Researcher: A phenylalanine on the target, with an isoleucine beside it, forms a hydrophobic patch in a site that also holds many polar side chains. The target is the DLP12 prophage DNA-binding transcriptional regulator from Escherichia coli, and the binder is an 81-residue minibinder.

Target: MLIVYFYQIVNQSLISRCYNLMLSEPGTKWTANKVARYLYISVSTLHRRLASEGVSFQSILDDVRLNNALSAIQTTVKPISEIARENGYKCPSRFTERFHNRFKITPRELRKASRE

Starting binder: MTKKEYSEYVQAYKNGEGDPKEVLKTMLEVFKEKKAEYEKMIAEGGNDLKVKAKYITSASDVHVNLMNYGFTPEQVEEVLQ

Here is the predicted structure of the unmutated complex.
């Protein structure tokens, strides 16, 4: 099943193109306008096509941000508040809440488990 | 496969250097192993954050890879169950 599914999506779905782009420059402050510009489509086209695939741009961006944070917590010694800010979270407590809701582990717990 | 070899595989794929099917198979194998270790720990009443973290990390690697290939969140959830 997954192998067949994988072959079917290798032809660069819009979700895949958004993900690849945002993951390629993790330090960039991604917006729908910026992604649409890189993909040579309008912002309204981007939103409409993602909605037809059952996702929103914001949900993709949130997922990229939280997974970037997960990686940074494990691979760097940066303060958790700095990692949150770098991933577009103005409020550290909101970041912790979103992170825990997504991963069922807090940033602090993950940092502690990743020490060594 | 060692943790270092796995990380190098994922990094090579992100750089466009690996066979995507092989990377996904490796990620799924690691995920299944870490999930089984986590579930065994829970069944035995344990609370080892390292075991939990390895499970979460392996699940995240699969999730990010599948989303990158255009899977919907619903489809990803089915894979990770």
């Amino acid at each position: 099943m997954l192998i067949v599914y994988f072959y079917q999506i290798v032809n660069q779905s819009l979700i895949s193109r958004c993900y690849n782009l945002m993951l390629s420059e993790p330090g960039t402050k991604w917006t729908a306008n910026k992604v649409a510009r890189y993909l040579y489509i309008s912002v309204s086209t981007l939103h409409r096509r993602l909605a037809s695939e059952g996702v929103s741009f914001q949900s993709i961006l949130d997922d990229v941000r939280l997974n970037n944070a997960l990686s940074a917590i494990q691979t760097t010694v940066k303060p958790i508040s700095e990692i949150a800010r770098e991933n577009g979270y103005k409020c550290p407590s909101r970041f912790t809440e979103r992170f825990h809701n997504r991963f069922k582990i807090t940033p602090r717990e993950l940092r502690k488990a990743s020490r060594e | 496969m060692t943790k270092k070899e796995y990380s190098e595989y994922v990094q090579a794929y992100k750089n466009g250097e690996g066979d995507p099917k092989e990377v996904l198979k490796t990620m799924l194998e690691v995920f299944k192993e870490k999930k089984a270790e986590y579930e065994k720990m829970i069944a035995e009443g344990g609370n080892d954050l390292k075991v939990k973290a390895k499970y979460i990390t392996s699940a995240s690697d699969v999730h990010v890879n599948l989303m990158n290939y255009g899977f919907t969140p619903e489809q990803v959830e089915e894979v990770l169950q």

How do they meet?

Modeller: Mostly through the binder's third helix, which sets I56 against that patch, target F103 and I105, and runs on to target S16, Y19 and N20. The interfaces are model-generated and the binding effects predicted from them, so neither is measured. Each design is made from and compared with the incumbent, the best so far.

Researcher: What does I56→Y do in that helix?

Modeller: It ranks far worse. Isoleucine rests against target F103 and I105, whereas the tyrosine cannot be placed reliably. The larger ring may not fit, but there are no dependable contacts to confirm that.

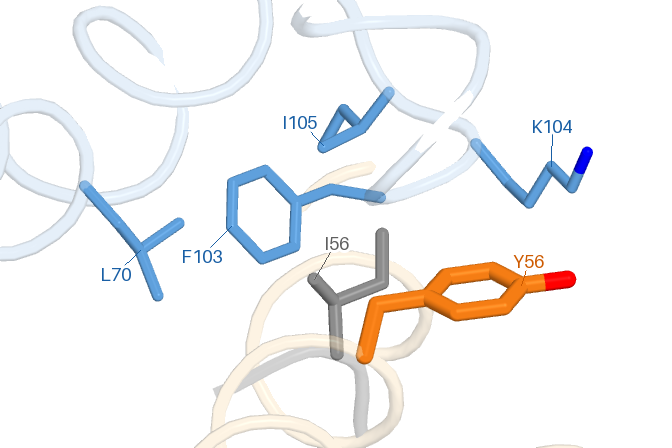
Binder I56→Y by target L70, F103, K104 and I105, with the old side chain gray, the new one orange and target residues blue. Here and below, any dashes link polar atoms that lie close in one sampled model; the text goes by what most predictions agree on, which may be fewer bonds.

Researcher: And L49→K, earlier in helix 3?

Modeller: That is predicted to bind more weakly. Leucine lies against target E109, while lysine only grazes I105, E109 and A113. No salt bridge to the glutamate appears, so packing seems to be given up for little return.

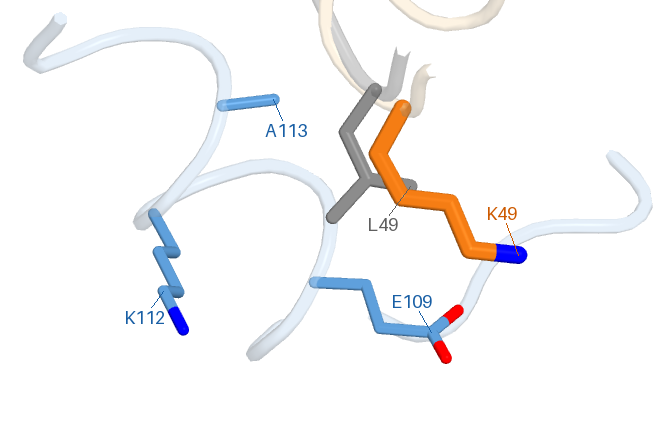
Binder L49→K beside target E109, K112 and A113.

Researcher: What about K21→Y in helix 2 together with I56→Y?

Modeller: The pair ranks far lower. Binder position 21 loses target F6 and Y7, and Y56 meets F103 and K104 instead of F103 and I105. The binder shifts, gaining some contacts but losing hydrogen bonds to target K104, Q74 and D63. I56→Y was very costly alone, so the share of K21→Y is unclear.

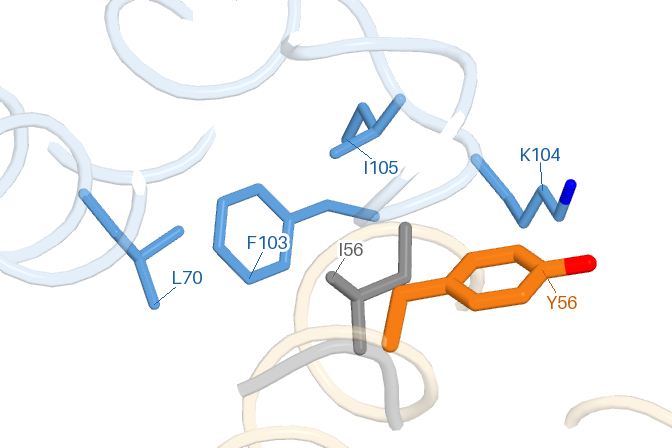
Binder I56→Y in the paired design, with target L70, F103, K104 and I105.

Researcher: How about L28→F in helix 2 with H63→E in helix 3?

Modeller: They are computed to be strongly unfavorable. Binder H63 hydrogen-bonds to target D63 and R102. The glutamate makes a salt bridge with R102 and touches F6, and binder F28 reaches target I3, but the pose moves and contacts with target D63, S16 and V55 go. An acid near D63 may be repelled, though neither edit is isolated.

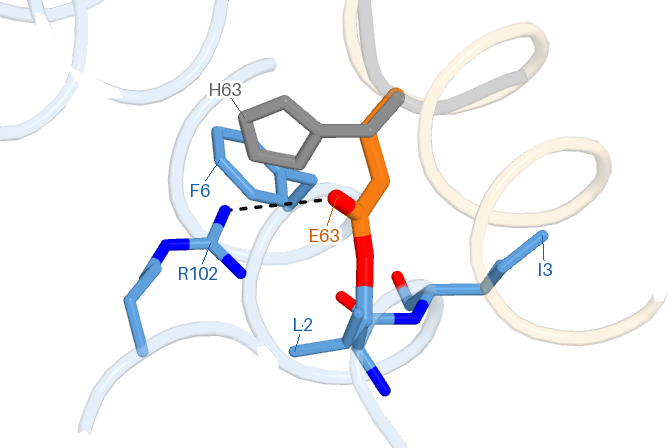
Binder H63→E with target L2, I3, F6 and R102, the old binder laid onto the new pose.

Researcher: And L49→K with N68→D, at opposite ends of helix 3?

Modeller: This design ranks far worse. Binder N68 hydrogen-bonds to target N20 and, through its backbone, to S16. Aspartate loses both bonds, only brushing N20 and L23 in a shifted pose. The drop exceeds that of L49→K alone, suggesting that the aspartate adds its own cost.

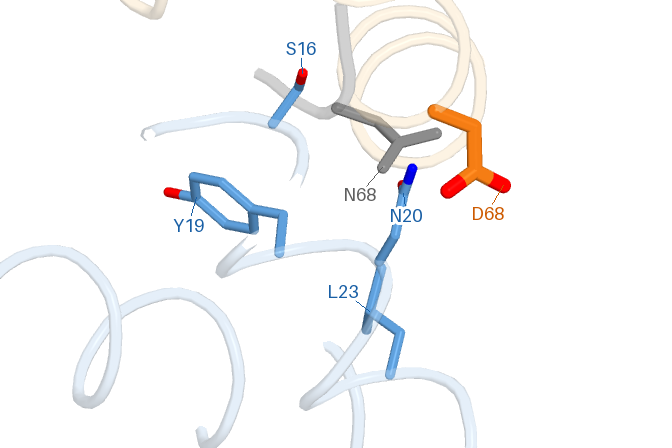
Binder N68→D among target S16, Y19, N20 and L23.

Researcher: What of A53→M with N68→I, both in helix 3?

Modeller: Predicted binding is weaker. Methionine fills space against target L110, A113 and S114, where alanine made little contact. Isoleucine meets target L23 and its backbone bonds to Q12, but the bonds to S16 and N20 vanish, as does binder T57's to target Q74. Added packing may not repay those polar losses.

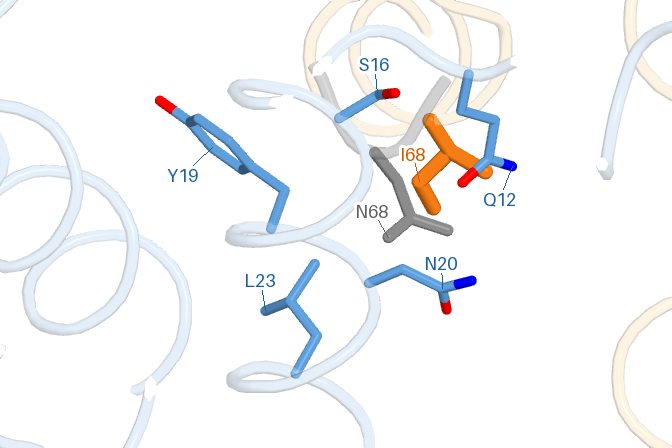
Binder N68→I with target Q12, S16, Y19, N20 and L23.

Researcher: And N68→Q alone?

Modeller: It ranks better and becomes the incumbent. Glutamine keeps the bonds to target S16 and N20, adds one from its backbone to N20, and settles against Y19, N20 and L23. Its extra methylene plausibly supplies packing while preserving the neutral amide.

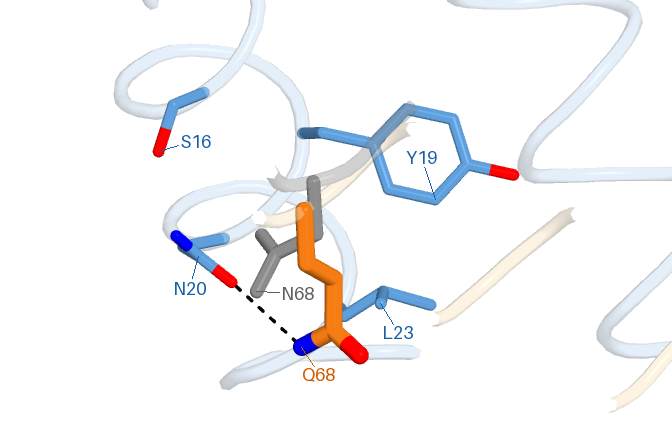
Binder N68→Q among target S16, Y19, N20 and L23.

Researcher: What does S60→Y do, midway along helix 3?

Modeller: It is predicted to bind much more weakly. Serine hydrogen-bonds to target N67. Tyrosine bonds to that residue's backbone and presses on N67 and L70, but binder K50 loses its salt bridge to target E116, and packing on Q74 and Y19 diminishes. A bulky ring here probably disturbs how the helix sits.

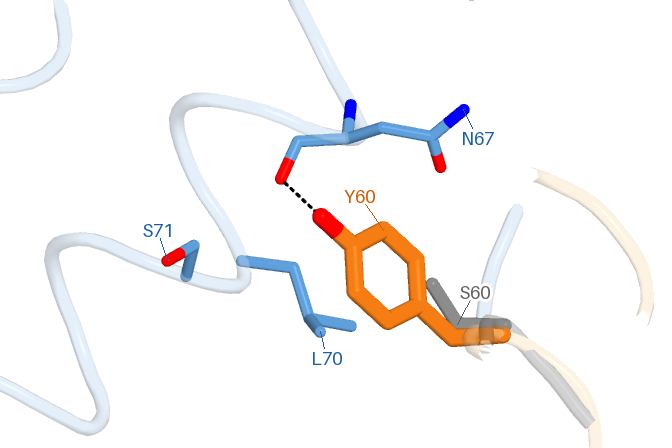
Binder S60→Y beside target N67, L70 and S71.

Researcher: And D19→E, in a loop?

Modeller: The rank is about the same, so the incumbent stays. Neither acid holds a lasting contact with the target, and the contact changes elsewhere have little net effect.

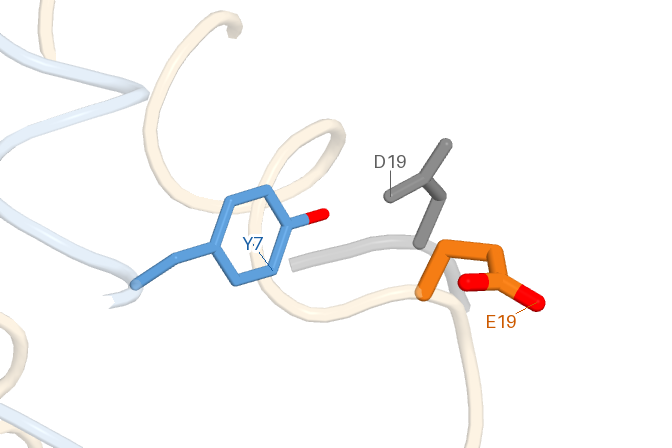
Binder D19→E with target Y7.

Researcher: What about K3→F in helix 1 with Y69→R in helix 3?

Modeller: Together they rank higher, and both join Q68 in the incumbent. The contacts do not explain it well. Binder position 3 stays off the target, and arginine only skims target S16, giving up tyrosine's contacts with F6 and V10. Binder T72 gains target I15 while other contacts lapse. Neither edit can be credited alone.

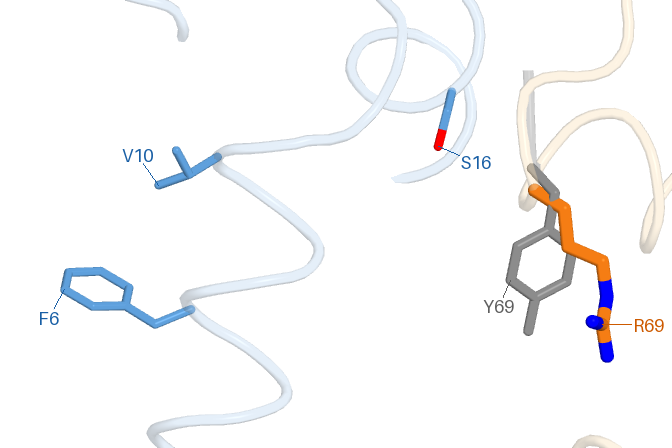
Binder Y69→R with target F6, V10 and S16.

Researcher: How do K50→V and A53→Y fare in helix 3?

Modeller: They rank far lower. Valine keeps lysine's contact with target E116 but loses A113. Tyrosine reaches well beyond alanine, covering target Q74, L110, A113 and S114. The binder shifts and loses packing at its T57, S60 and T72, so the ring may act as a wedge.

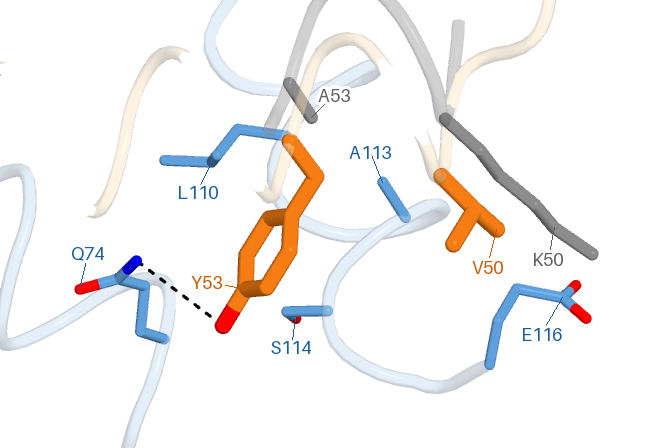
Binder A53→Y and K50→V with target Q74, L110, A113, S114 and E116.

Researcher: And M41→I in helix 2 with H63→R?

Modeller: That is computed to be unfavorable. Binder position 41 has no stable contact either way. Arginine gives up histidine's bond to target D63 and lies against target R102, where like charges probably repel.

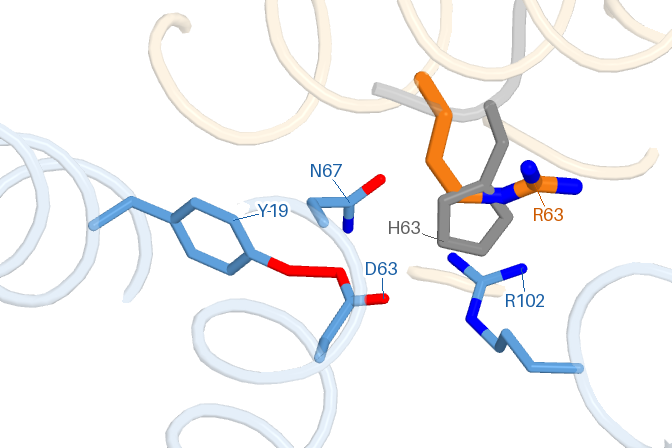
Binder H63→R with target Y19, D63, N67 and R102.

Researcher: What about A53→I with Q68→M?

Modeller: The design ranks worse. Isoleucine adds packing on target I105 and L110. Methionine retains the backbone bonds but loses glutamine's side-chain bond to target N20 and its contact with Y19. The missing amide, the bulk at 53, or both could be responsible.

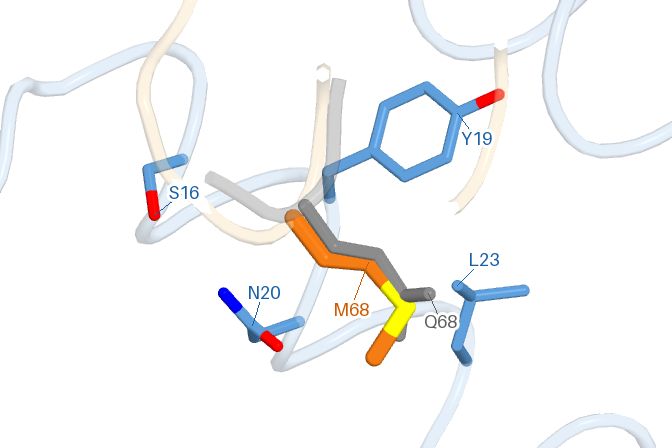
Binder Q68→M among target S16, Y19, N20 and L23.

Researcher: And K50→I by itself?

Modeller: Predicted binding is essentially unchanged, and the incumbent keeps K50. Both side chains lie against target A113 and E116, which suggests that the charge is dispensable here.

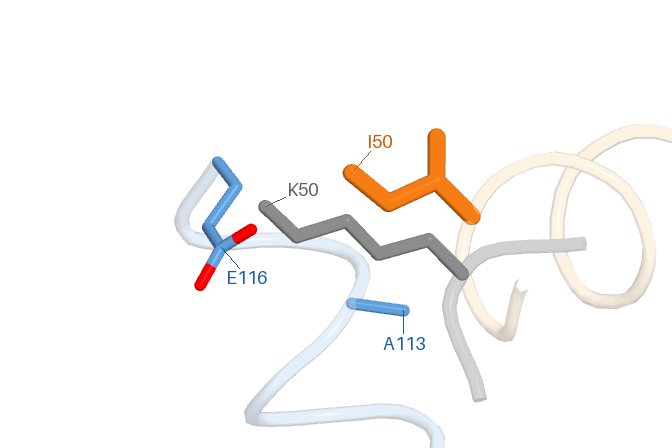
Binder K50→I beside target A113 and E116.

Researcher: What does K52→F do, also in helix 3?

Modeller: It ranks about level and is not carried forward. Lysine's bond to the backbone of target K104 goes, while phenylalanine touches K104 and I105. Binder I56 loses target F103 and I105, so gains and losses may cancel.

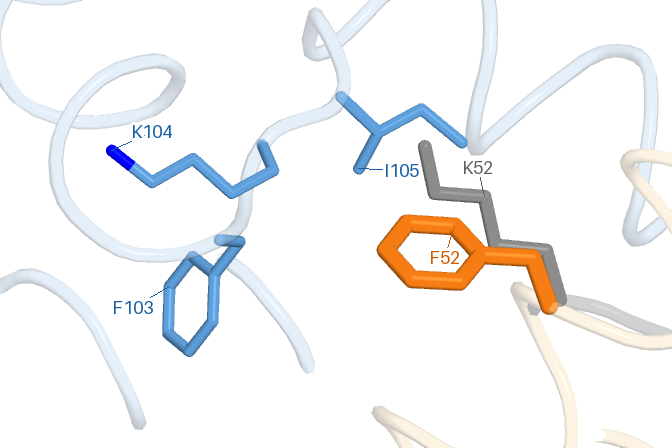
Binder K52→F with target F103, K104 and I105.

Researcher: And K52→E with P73→L in helix 4?

Modeller: Much weaker binding is predicted. Glutamate loses the bond to target K104 and hardly reaches it or I105. Leucine only grazes target V55, where proline sat closely, and the pose shifts. Two separate contacts loosen at once, so the cost cannot be divided.

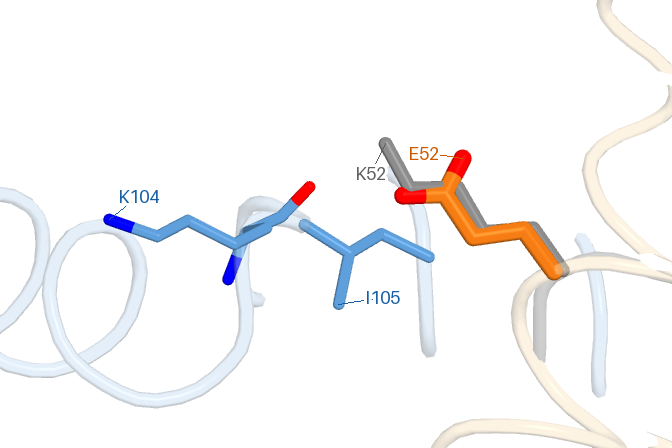
Binder K52→E beside target K104 and I105.

Researcher: Which design is best overall?

Modeller: The one carrying K3→F, N68→Q and Y69→R. It ranks far better than the start, and its interface is predicted with confidence.

Final binder: MTFKEYSEYVQAYKNGEGDPKEVLKTMLEVFKEKKAEYEKMIAEGGNDLKVKAKYITSASDVHVNLMQRGFTPEQVEEVLQ

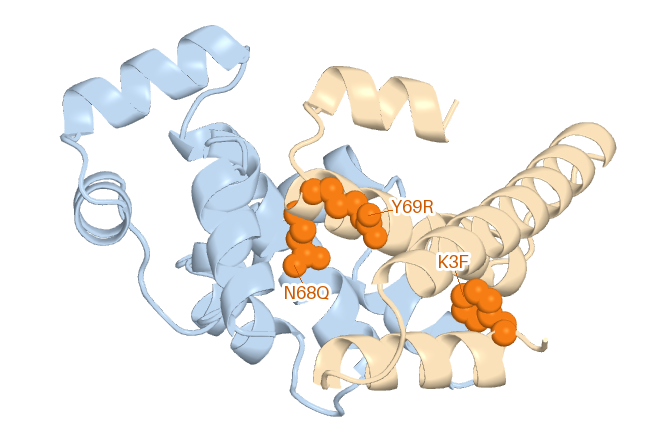
The whole final complex, target pale blue and binder pale orange, with the side chains from K3→F, N68→Q and Y69→R as orange spheres.

Researcher: So what does this target want from a binder?

Modeller: The predictions favor a closely seated helix 3, with leucine at 49 against target E109 and isoleucine at 56 on F103 and I105. In the middle, binder T57, S60 and H63 hydrogen-bond to target Q74, N67 and D63 respectively. At 68 they favor glutamine, a neutral amide that both bonds to target N20 and packs against Y19 and L23. Binder V64, M67, T72 and P73 extend the packing, and F3 and R69 are supported only as a pair.

Isoleucine at binder 50 and phenylalanine at 52 are tolerated. Tyrosine at 56 or 60 and lysine at 49 are disfavored. On the less certain evidence of paired edits, so are larger residues at 53, glutamate at 52, either charge at 63 and loss of the amide at 68. Extra local contact tends not to help when it costs contacts along the rest of the helix.